Nanobody swaps against an ImmA/IrrE family metallo-endopeptidase

Target, from Eubacteriales: MHQQIRQKVLKLIKKYNTSDPDKLADFLNIKIVEWDLGNQAGSYRLLKRKKVIFLNSKLSFHQRKIVLAHELGHALLHPTTNCYFIQNKTLLCSSKIEKEANIFACELLINDELLGEYIGKSINEIAAAEYLPAELLKLKLNGQKPFYF

Starting nanobody: QVQLVETGGGLVQAGGSLRLSCAASGRTFSKFPMAWFRQAPGTEREFVALITRRGRAYYADSVKGRFVISRDNDKNMAYLQMNSLKSEDTAIYYCGAINPTGIIENVNDVKPDYWGQGTQVTVSS

A model of the two together, with the target as the first chain:
């Protein structure tokens, strides 16, 4: 599962030559609507064959990027499933489809060479430096296979 | 396979300088942290310096301020500039490449996955 999602993400990045979730949404003809969603971070919906991502307008710059990557995961992995709103601004995984969207997000947003740049640093120090939730970073590291020469 | 080849070793008087080079075969070399270790007779290999892909450097306390590690990713080269050399710097110097499989919180826990053959550095008084 993690490796299958990882390979889809790597192919996507190669196809469009970017990991920027805003550019990917545009290339994939996915509409982004930013609105005050109250305490919800975002959602994905399929409306009359149109893929639409809703993002809370109150998200910080870094939170927006993470939520958009998560909702892109729904758009590409779960295209015909109406996806549930995230109830708060943190990444909480309580179901298989949310876990898969989080795997998509971590593989899109986190560079494979990250471990080599932060030798001598703890996971919390790396997460703070990269402006990422520690849980998303843990998810990436648990799915990562060793690179060989 | 990827090979690491050290050059630049030799005999030098105390207080002098040497520059070691580590050449790697293969395009993926530039993606890895590189390190220098050294081994004097009768001792275990000890960490000297490490440089990440993006150029962040770490040094053993015994060489800090005297040695400078650098790299040229376009040429697949790592370098160790050794200044103010002392007799206790006499050792075989090894270049290593690291492919971490997890988080390494302590630089002293670094273990290269690949090693060169080594180059002798001898510091005379």
């Amino acid at each position: 599962m993690h490796q299958q999602i990882r390979q889809k993400v790597l192919k996507l990045i190669k196809k469009y030559n970017t990991s920027d979730p805003d550019k990917l949404a545009d290339f994939l003809n996915i509409k982004i609507v930013e609105w005050d969603l109250g305490n919800q971070a975002g959602s994905y919906r399929l409306l009359k064959r149109k893929k639409v991502i809703f993002l809370n307008s109150k998200l910080s710059f870094h939170q927006r990027k993470i939520v958009l990557a998560h909702e892109l995961g729904h758009a590409l992995l779960h295209p015909t499933t109406n996806c549930y709103f995230i109830q708060n601004k943190t990444l909480l995984c309580s179901s298989k489809i949310e876990k898969e969207a989080n795997i998509f997000a971590c593989e899109l947003l986190i560079n494979d060479e990250l471990l080599g740049e932060y030798i001598g640093k703890s996971i919390n120090e790396i997460a703070a430096a990269e402006y990422l939730p520690a849980e998303l970073l843990k998810l990436k590291l648990n799915g990562q296979k060793p690179f060989y020469f | 396979q990827v090979q690491l080849v050290e050059t630049g070793g030799g005999l030098v008087q105390a207080g002098g300088s040497l520059r070691l080079s580590c050449a790697a075969s293969g395009r993926t070399f530039s993606k890895f942290p590189m390190a220098w270790f050294r081994q004097a007779p009768g001792t275990e290999r000890e960490f000297v310096a490490l440089i990440t892909r993006r150029g962040r450097a770490y040094y053993a306390d015994s060489v800090k301020g005297r040695f400078v590690i650098s790299r040229d990713n376009d040429k697949n080269m790592a370098y160790l500039q050794m200044n103010s050399l002392k007799s206790e710097d006499t050792a075989i110097y090894y270049c290593g490449a690291i492919n971490p499989t997890g988080i390494i919180e302590n630089v002293n826990d670094v273990k290269p996955d690949y090693w060169g053959q080594g180059t002798q550095v001898t510091v005379s008084s």

The starting site centred on target residues 113–126, where a helix ends in a loop carrying I119. The nanobody's CDR2 lay against target E117 and I119, and its CDR3 reached L115, I123, I126 and L141. Numbering is sequential along each chain and follows no antibody scheme. All structures and binding effects were computed, and none was measured. Each mutant was made from the baseline, the best design up to that point, and swaps always name binder residues.

1. T101→Y. In CDR3, T101 only grazed target L115. The predicted outcome for engagement of the target was a loss. The mutant had no reliable pose, so contacts could not explain the result, and the baseline stayed.

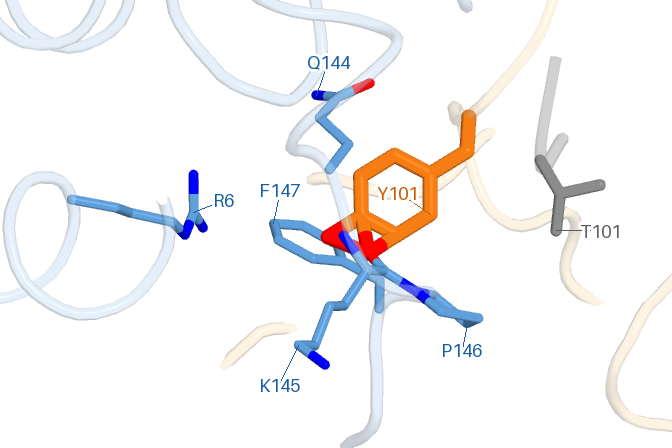
T101→Y near target R6 and Q144–F147, with the old side chain gray, the new one orange and target residues blue. The close-ups each come from a single predicted structure, whose polar contacts are dashed; the text counts only contacts that most of the models share.

2. R56→Y. In CDR2, R56 hydrogen-bonded to the backbone of target E117. If tested, this mutant would be expected to come out behind the baseline. It could not be placed with confidence and was dropped. A rigid tyrosine probably could not reach the backbone carbonyl as a long, flexible arginine could.

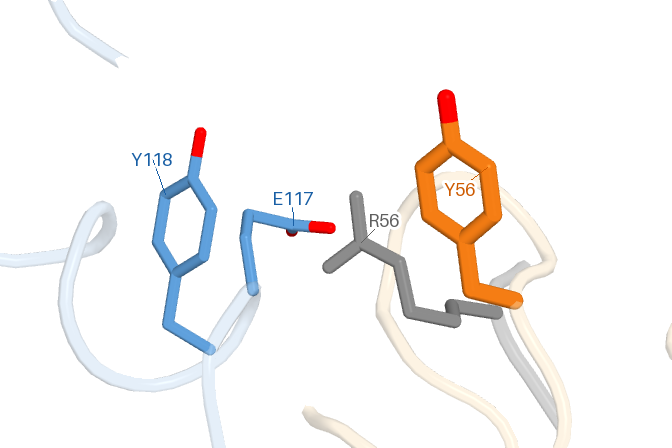
R56→Y beside target E117 and Y118.

3. E105→S + Y114→F. E105, in CDR3, rested on target S122, and Y114, at that loop's end, on target F149. The model suggested that the pair left affinity about where it was. The pose shifted, with S105 just brushing target G120 and F114 making no lasting contact. Binder R54 gained a salt bridge to target E130, while binder P33 lost target I119. Gains and losses may have cancelled, and neither swap was kept.

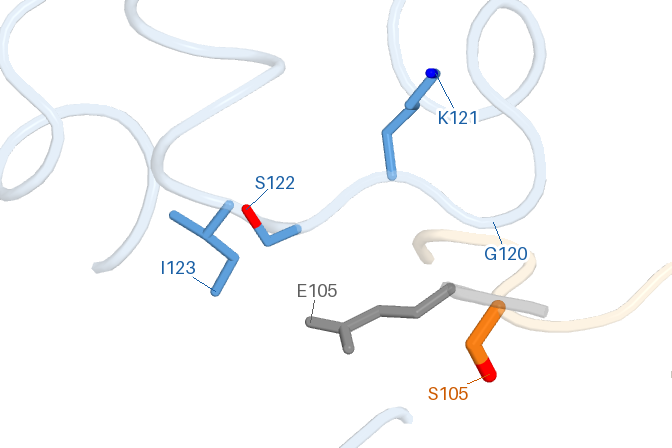
E105→S beside target G120–I123.

4. Y58→L + T101→Y. Y58, in CDR2, hydrogen-bonded to the backbone of target I119, and T101 grazed target L115. This mutant was predicted to bind more avidly than the baseline, and replaced it. In a shifted pose, L58 packed against I119, and Y101 against target R6, K145 and P146. Binder R56 added a hydrogen bond to the I119 backbone, and binder I103 reached target L137. Since T101→Y alone had lost ground, the leucine was the likely source of the gain, offering I119 a nonpolar partner and perhaps leaving its backbone free for R56.

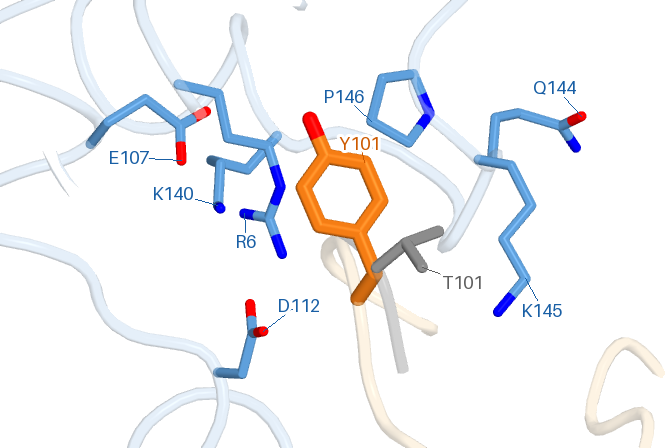
T101→Y near target R6, D112, K140 and Q144–P146, with the old binder laid onto the new pose.

5. E105→V. E105 now lay on target S122 and hydrogen-bonded to the backbone of I123. Relative to the baseline, the swap made the nanobody a poorer predicted binder, and it was discarded. V105 only skimmed target G120 and K121, and binder I103 lost target K140. Target I123 starts a helix, where exposed backbone NH groups welcome an acceptor, which valine's side chain could not supply.

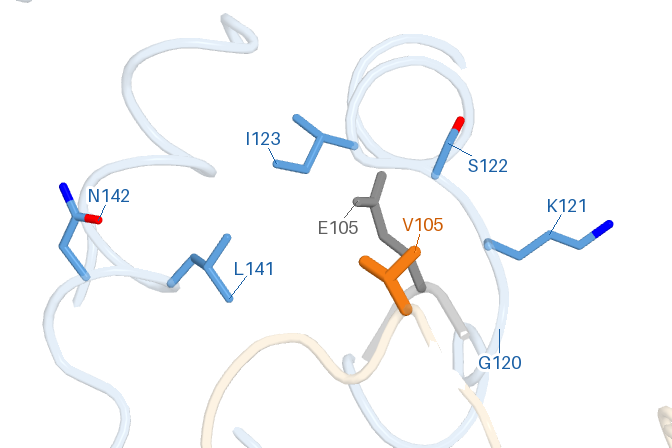
E105→V beside target G120–I123, L141 and N142.

6. R56→M + V107→M. R56 hydrogen-bonded to the backbones of target E117 and I119 and lay against K121, despite their like charges. V107, in CDR3, had no stable target contact. The computed outcome for engagement was a large loss. No dependable pose emerged, and the baseline stood. Methionine could not replace arginine's hydrogen bonds, a plausible cause, although the two swaps were not separated.

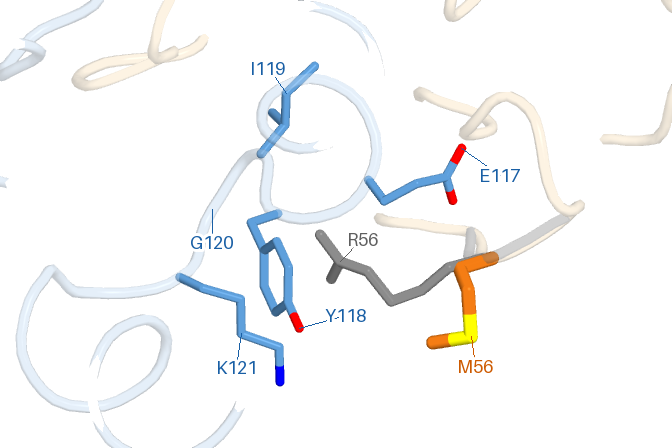
R56→M beside target E117–K121, with the mutant laid onto the earlier design's pose.

7. I104→L + E105→Y. I104, in CDR3, packed on target I119 and paired backbone to backbone with G120, while E105 held target S122 and I123. In a test, this mutant would be expected to fall far behind the baseline. It lacked a credible pose and was set aside. Altered branching at 104 or a bulky ring at 105 could each have disturbed this closely fitted stretch.

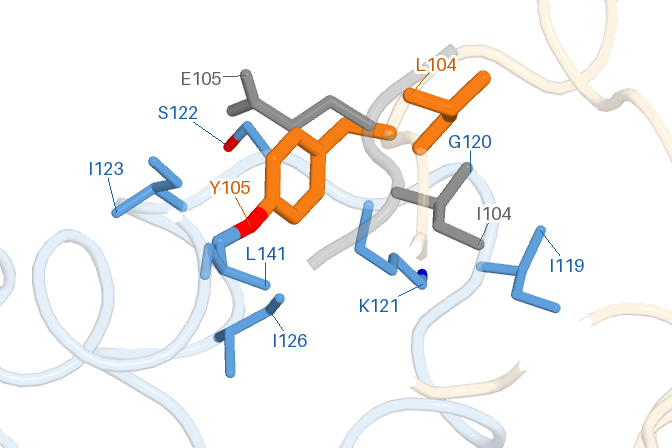
I104→L + E105→Y beside target I119–I123, I126 and L141.

8. R56→Y. The swap was repeated on the current baseline, where R56 bridged the backbones of target E117 and I119 and touched K121. The model put affinity far lower than before. Again the pose was unresolved and the swap was dropped. The steeper fall than in mutant 2 was consistent with arginine now having a second backbone partner to lose.

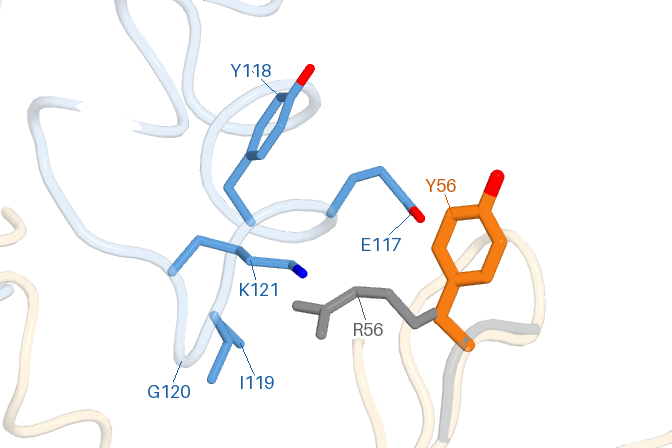
R56→Y beside target E117–K121, with the mutant laid onto the earlier design's pose.

9. G102→W. G102, in CDR3, made only glancing contact with target L115, K140 and G143. The mutant was predicted to bind more avidly than the baseline, and took its place. W102 packed on K140, and binder I103 gained L115, though binder Y101 lost target K145. The broad indole ring probably covered surface that glycine had left bare, and replacing glycine may also have steadied the loop.

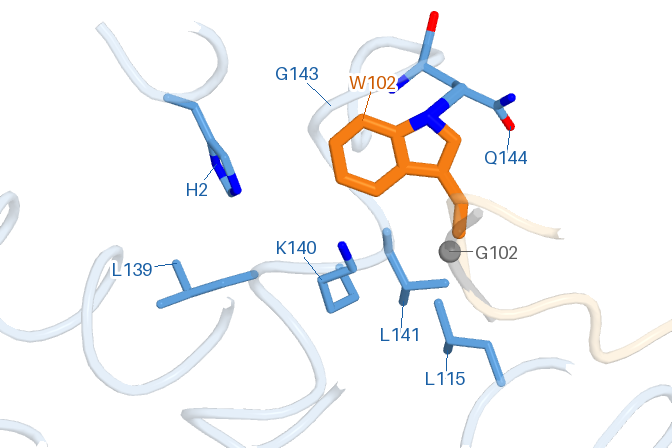
G102→W near target H2, L115, L139–L141, G143 and Q144.

10. P100→A + V107→A. P100, in CDR3, sat against target L115, while V107 had no persistent target contact. The pair made the nanobody a much poorer predicted binder than the baseline, and was not kept. A100 barely reached target D112, L115 and G116, and A107 stayed out of contact. Binder W102 lost target K140, and binder I103 lost I126. Proline's ring may have held the loop in shape, though a structural role for V107 could not be excluded.

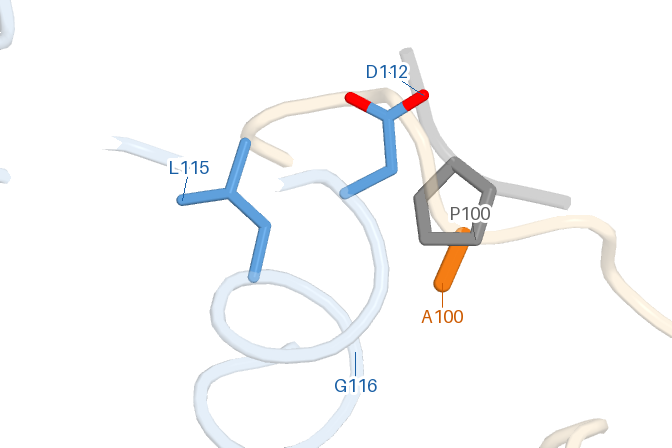
P100→A beside target D112, L115 and G116.

11. L50→F + R54→K. In CDR2, L50 packed on target I119. R54 formed a salt bridge with target E113 and met E117 through packing and a backbone hydrogen bond. The predicted result for engagement was a large loss, leaving the baseline unchanged. K54 kept the E117 contacts but not the salt bridge. F50 still touched I119, but binder L58 no longer did, perhaps crowded out by the ring. Either swap could have been responsible.

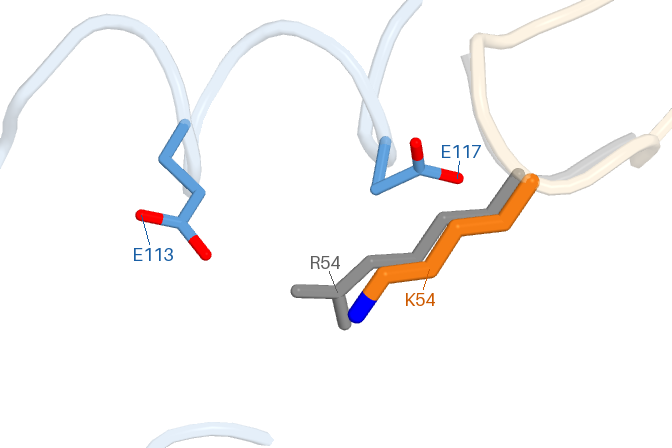
R54→K beside target E113 and E117.

12. P100→N + E105→S. P100 rested on target L115, and E105 lay along target K121 and S122 while hydrogen-bonding to the I123 backbone. If tested, the mutant would be expected to trail the baseline by a wide margin, and it was discarded. N100 had no steady contact, and S105 bonded to the K121 backbone instead. Binder W102 lost its packing on target K140, and binder I103 its backbone bond there. The echo of mutant 10 pointed toward the missing proline, without isolating it.

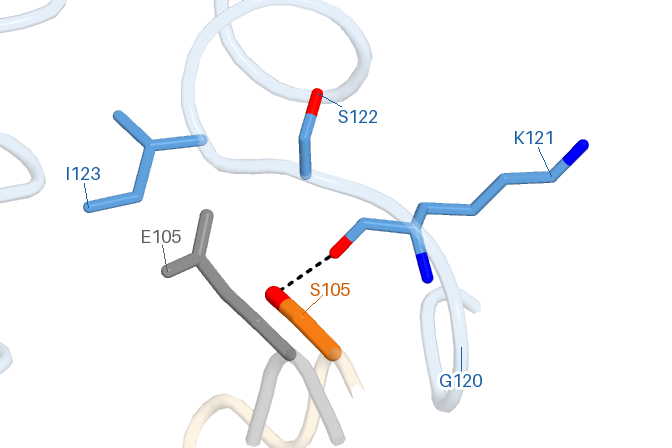
E105→S beside target G120–I123.

13. Y101→T. Y101 packed on target R6, and its backbone hydrogen-bonded to target K140. The model suggested that restoring threonine left affinity higher than before, and this became the baseline. T101 kept both contacts, so the ring appeared unnecessary beside W102. Binder R54 lost its salt bridge to target E113, which therefore seemed dispensable. The contacts did not explain the gain itself.

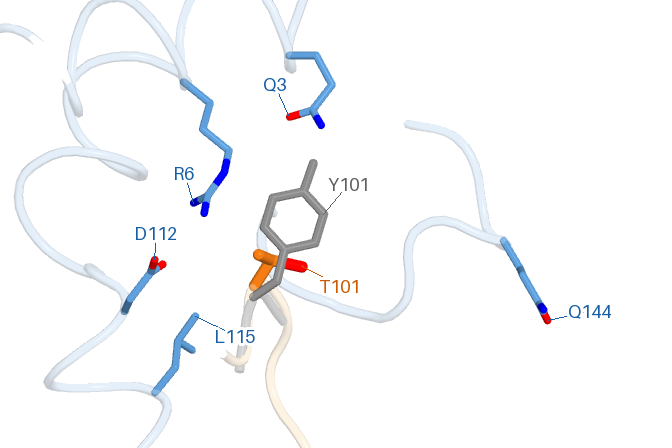
Y101→T near target Q3, R6, D112, L115 and Q144.

14. T52→N. In CDR2, T52 both packed against and hydrogen-bonded to target E117. The mutant was predicted to bind far less avidly than the baseline. No trustworthy pose was found, and threonine stayed. Asparagine can also donate hydrogen bonds, so the fit probably depended on threonine's shorter reach and branched shape.

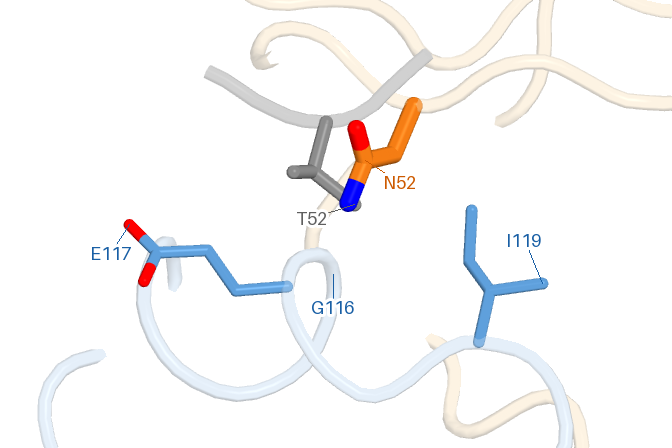
T52→N beside target G116, E117 and I119.

15. L50→N. L50 packed on target I119, alongside binder P33, L58 and I104. Relative to the baseline, the swap made a far poorer predicted binder. The mutant could not be confidently positioned and was dropped. A polar amide was probably a bad match for this hydrophobic cluster.

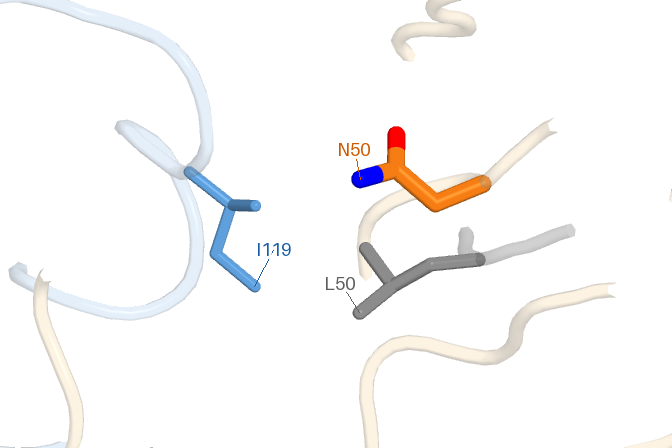
L50→N beside target I119.

The best design overall was mutant 13, which differed from the start by Y58→L + G102→W. It was predicted to bind far better than the start, with moderate confidence in the modelled interface.

Final nanobody: QVQLVETGGGLVQAGGSLRLSCAASGRTFSKFPMAWFRQAPGTEREFVALITRRGRALYADSVKGRFVISRDNDKNMAYLQMNSLKSEDTAIYYCGAINPTWIIENVNDVKPDYWGQGTQVTVSS

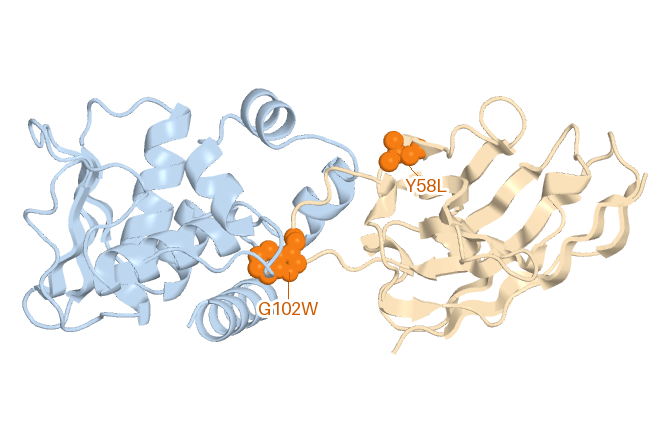
The whole final complex, with the target pale blue, the binder pale orange and the side chains that differ from the start as orange spheres.

Against this target, the predictions favored a nonpolar cluster around target I119, built from binder P33, L50, L58 and I104. They favored compact T52 at target E117, with R56 reaching the backbones of target E117 and I119. In CDR3, the preferred arrangement had proline at 100 against target L115, threonine at 101, and a large aromatic at 102 across target K140–G143. Binder I103 sat among target L115, I123, I126 and L137, and E105 offered an acceptor to the I123 backbone. The predictions argued against replacing binder R56 or T52, putting a polar residue at 50, or putting valine at 105. Losing P100, enlarging L50 and altering I104 also looked unfavorable, but each was tried only alongside another swap.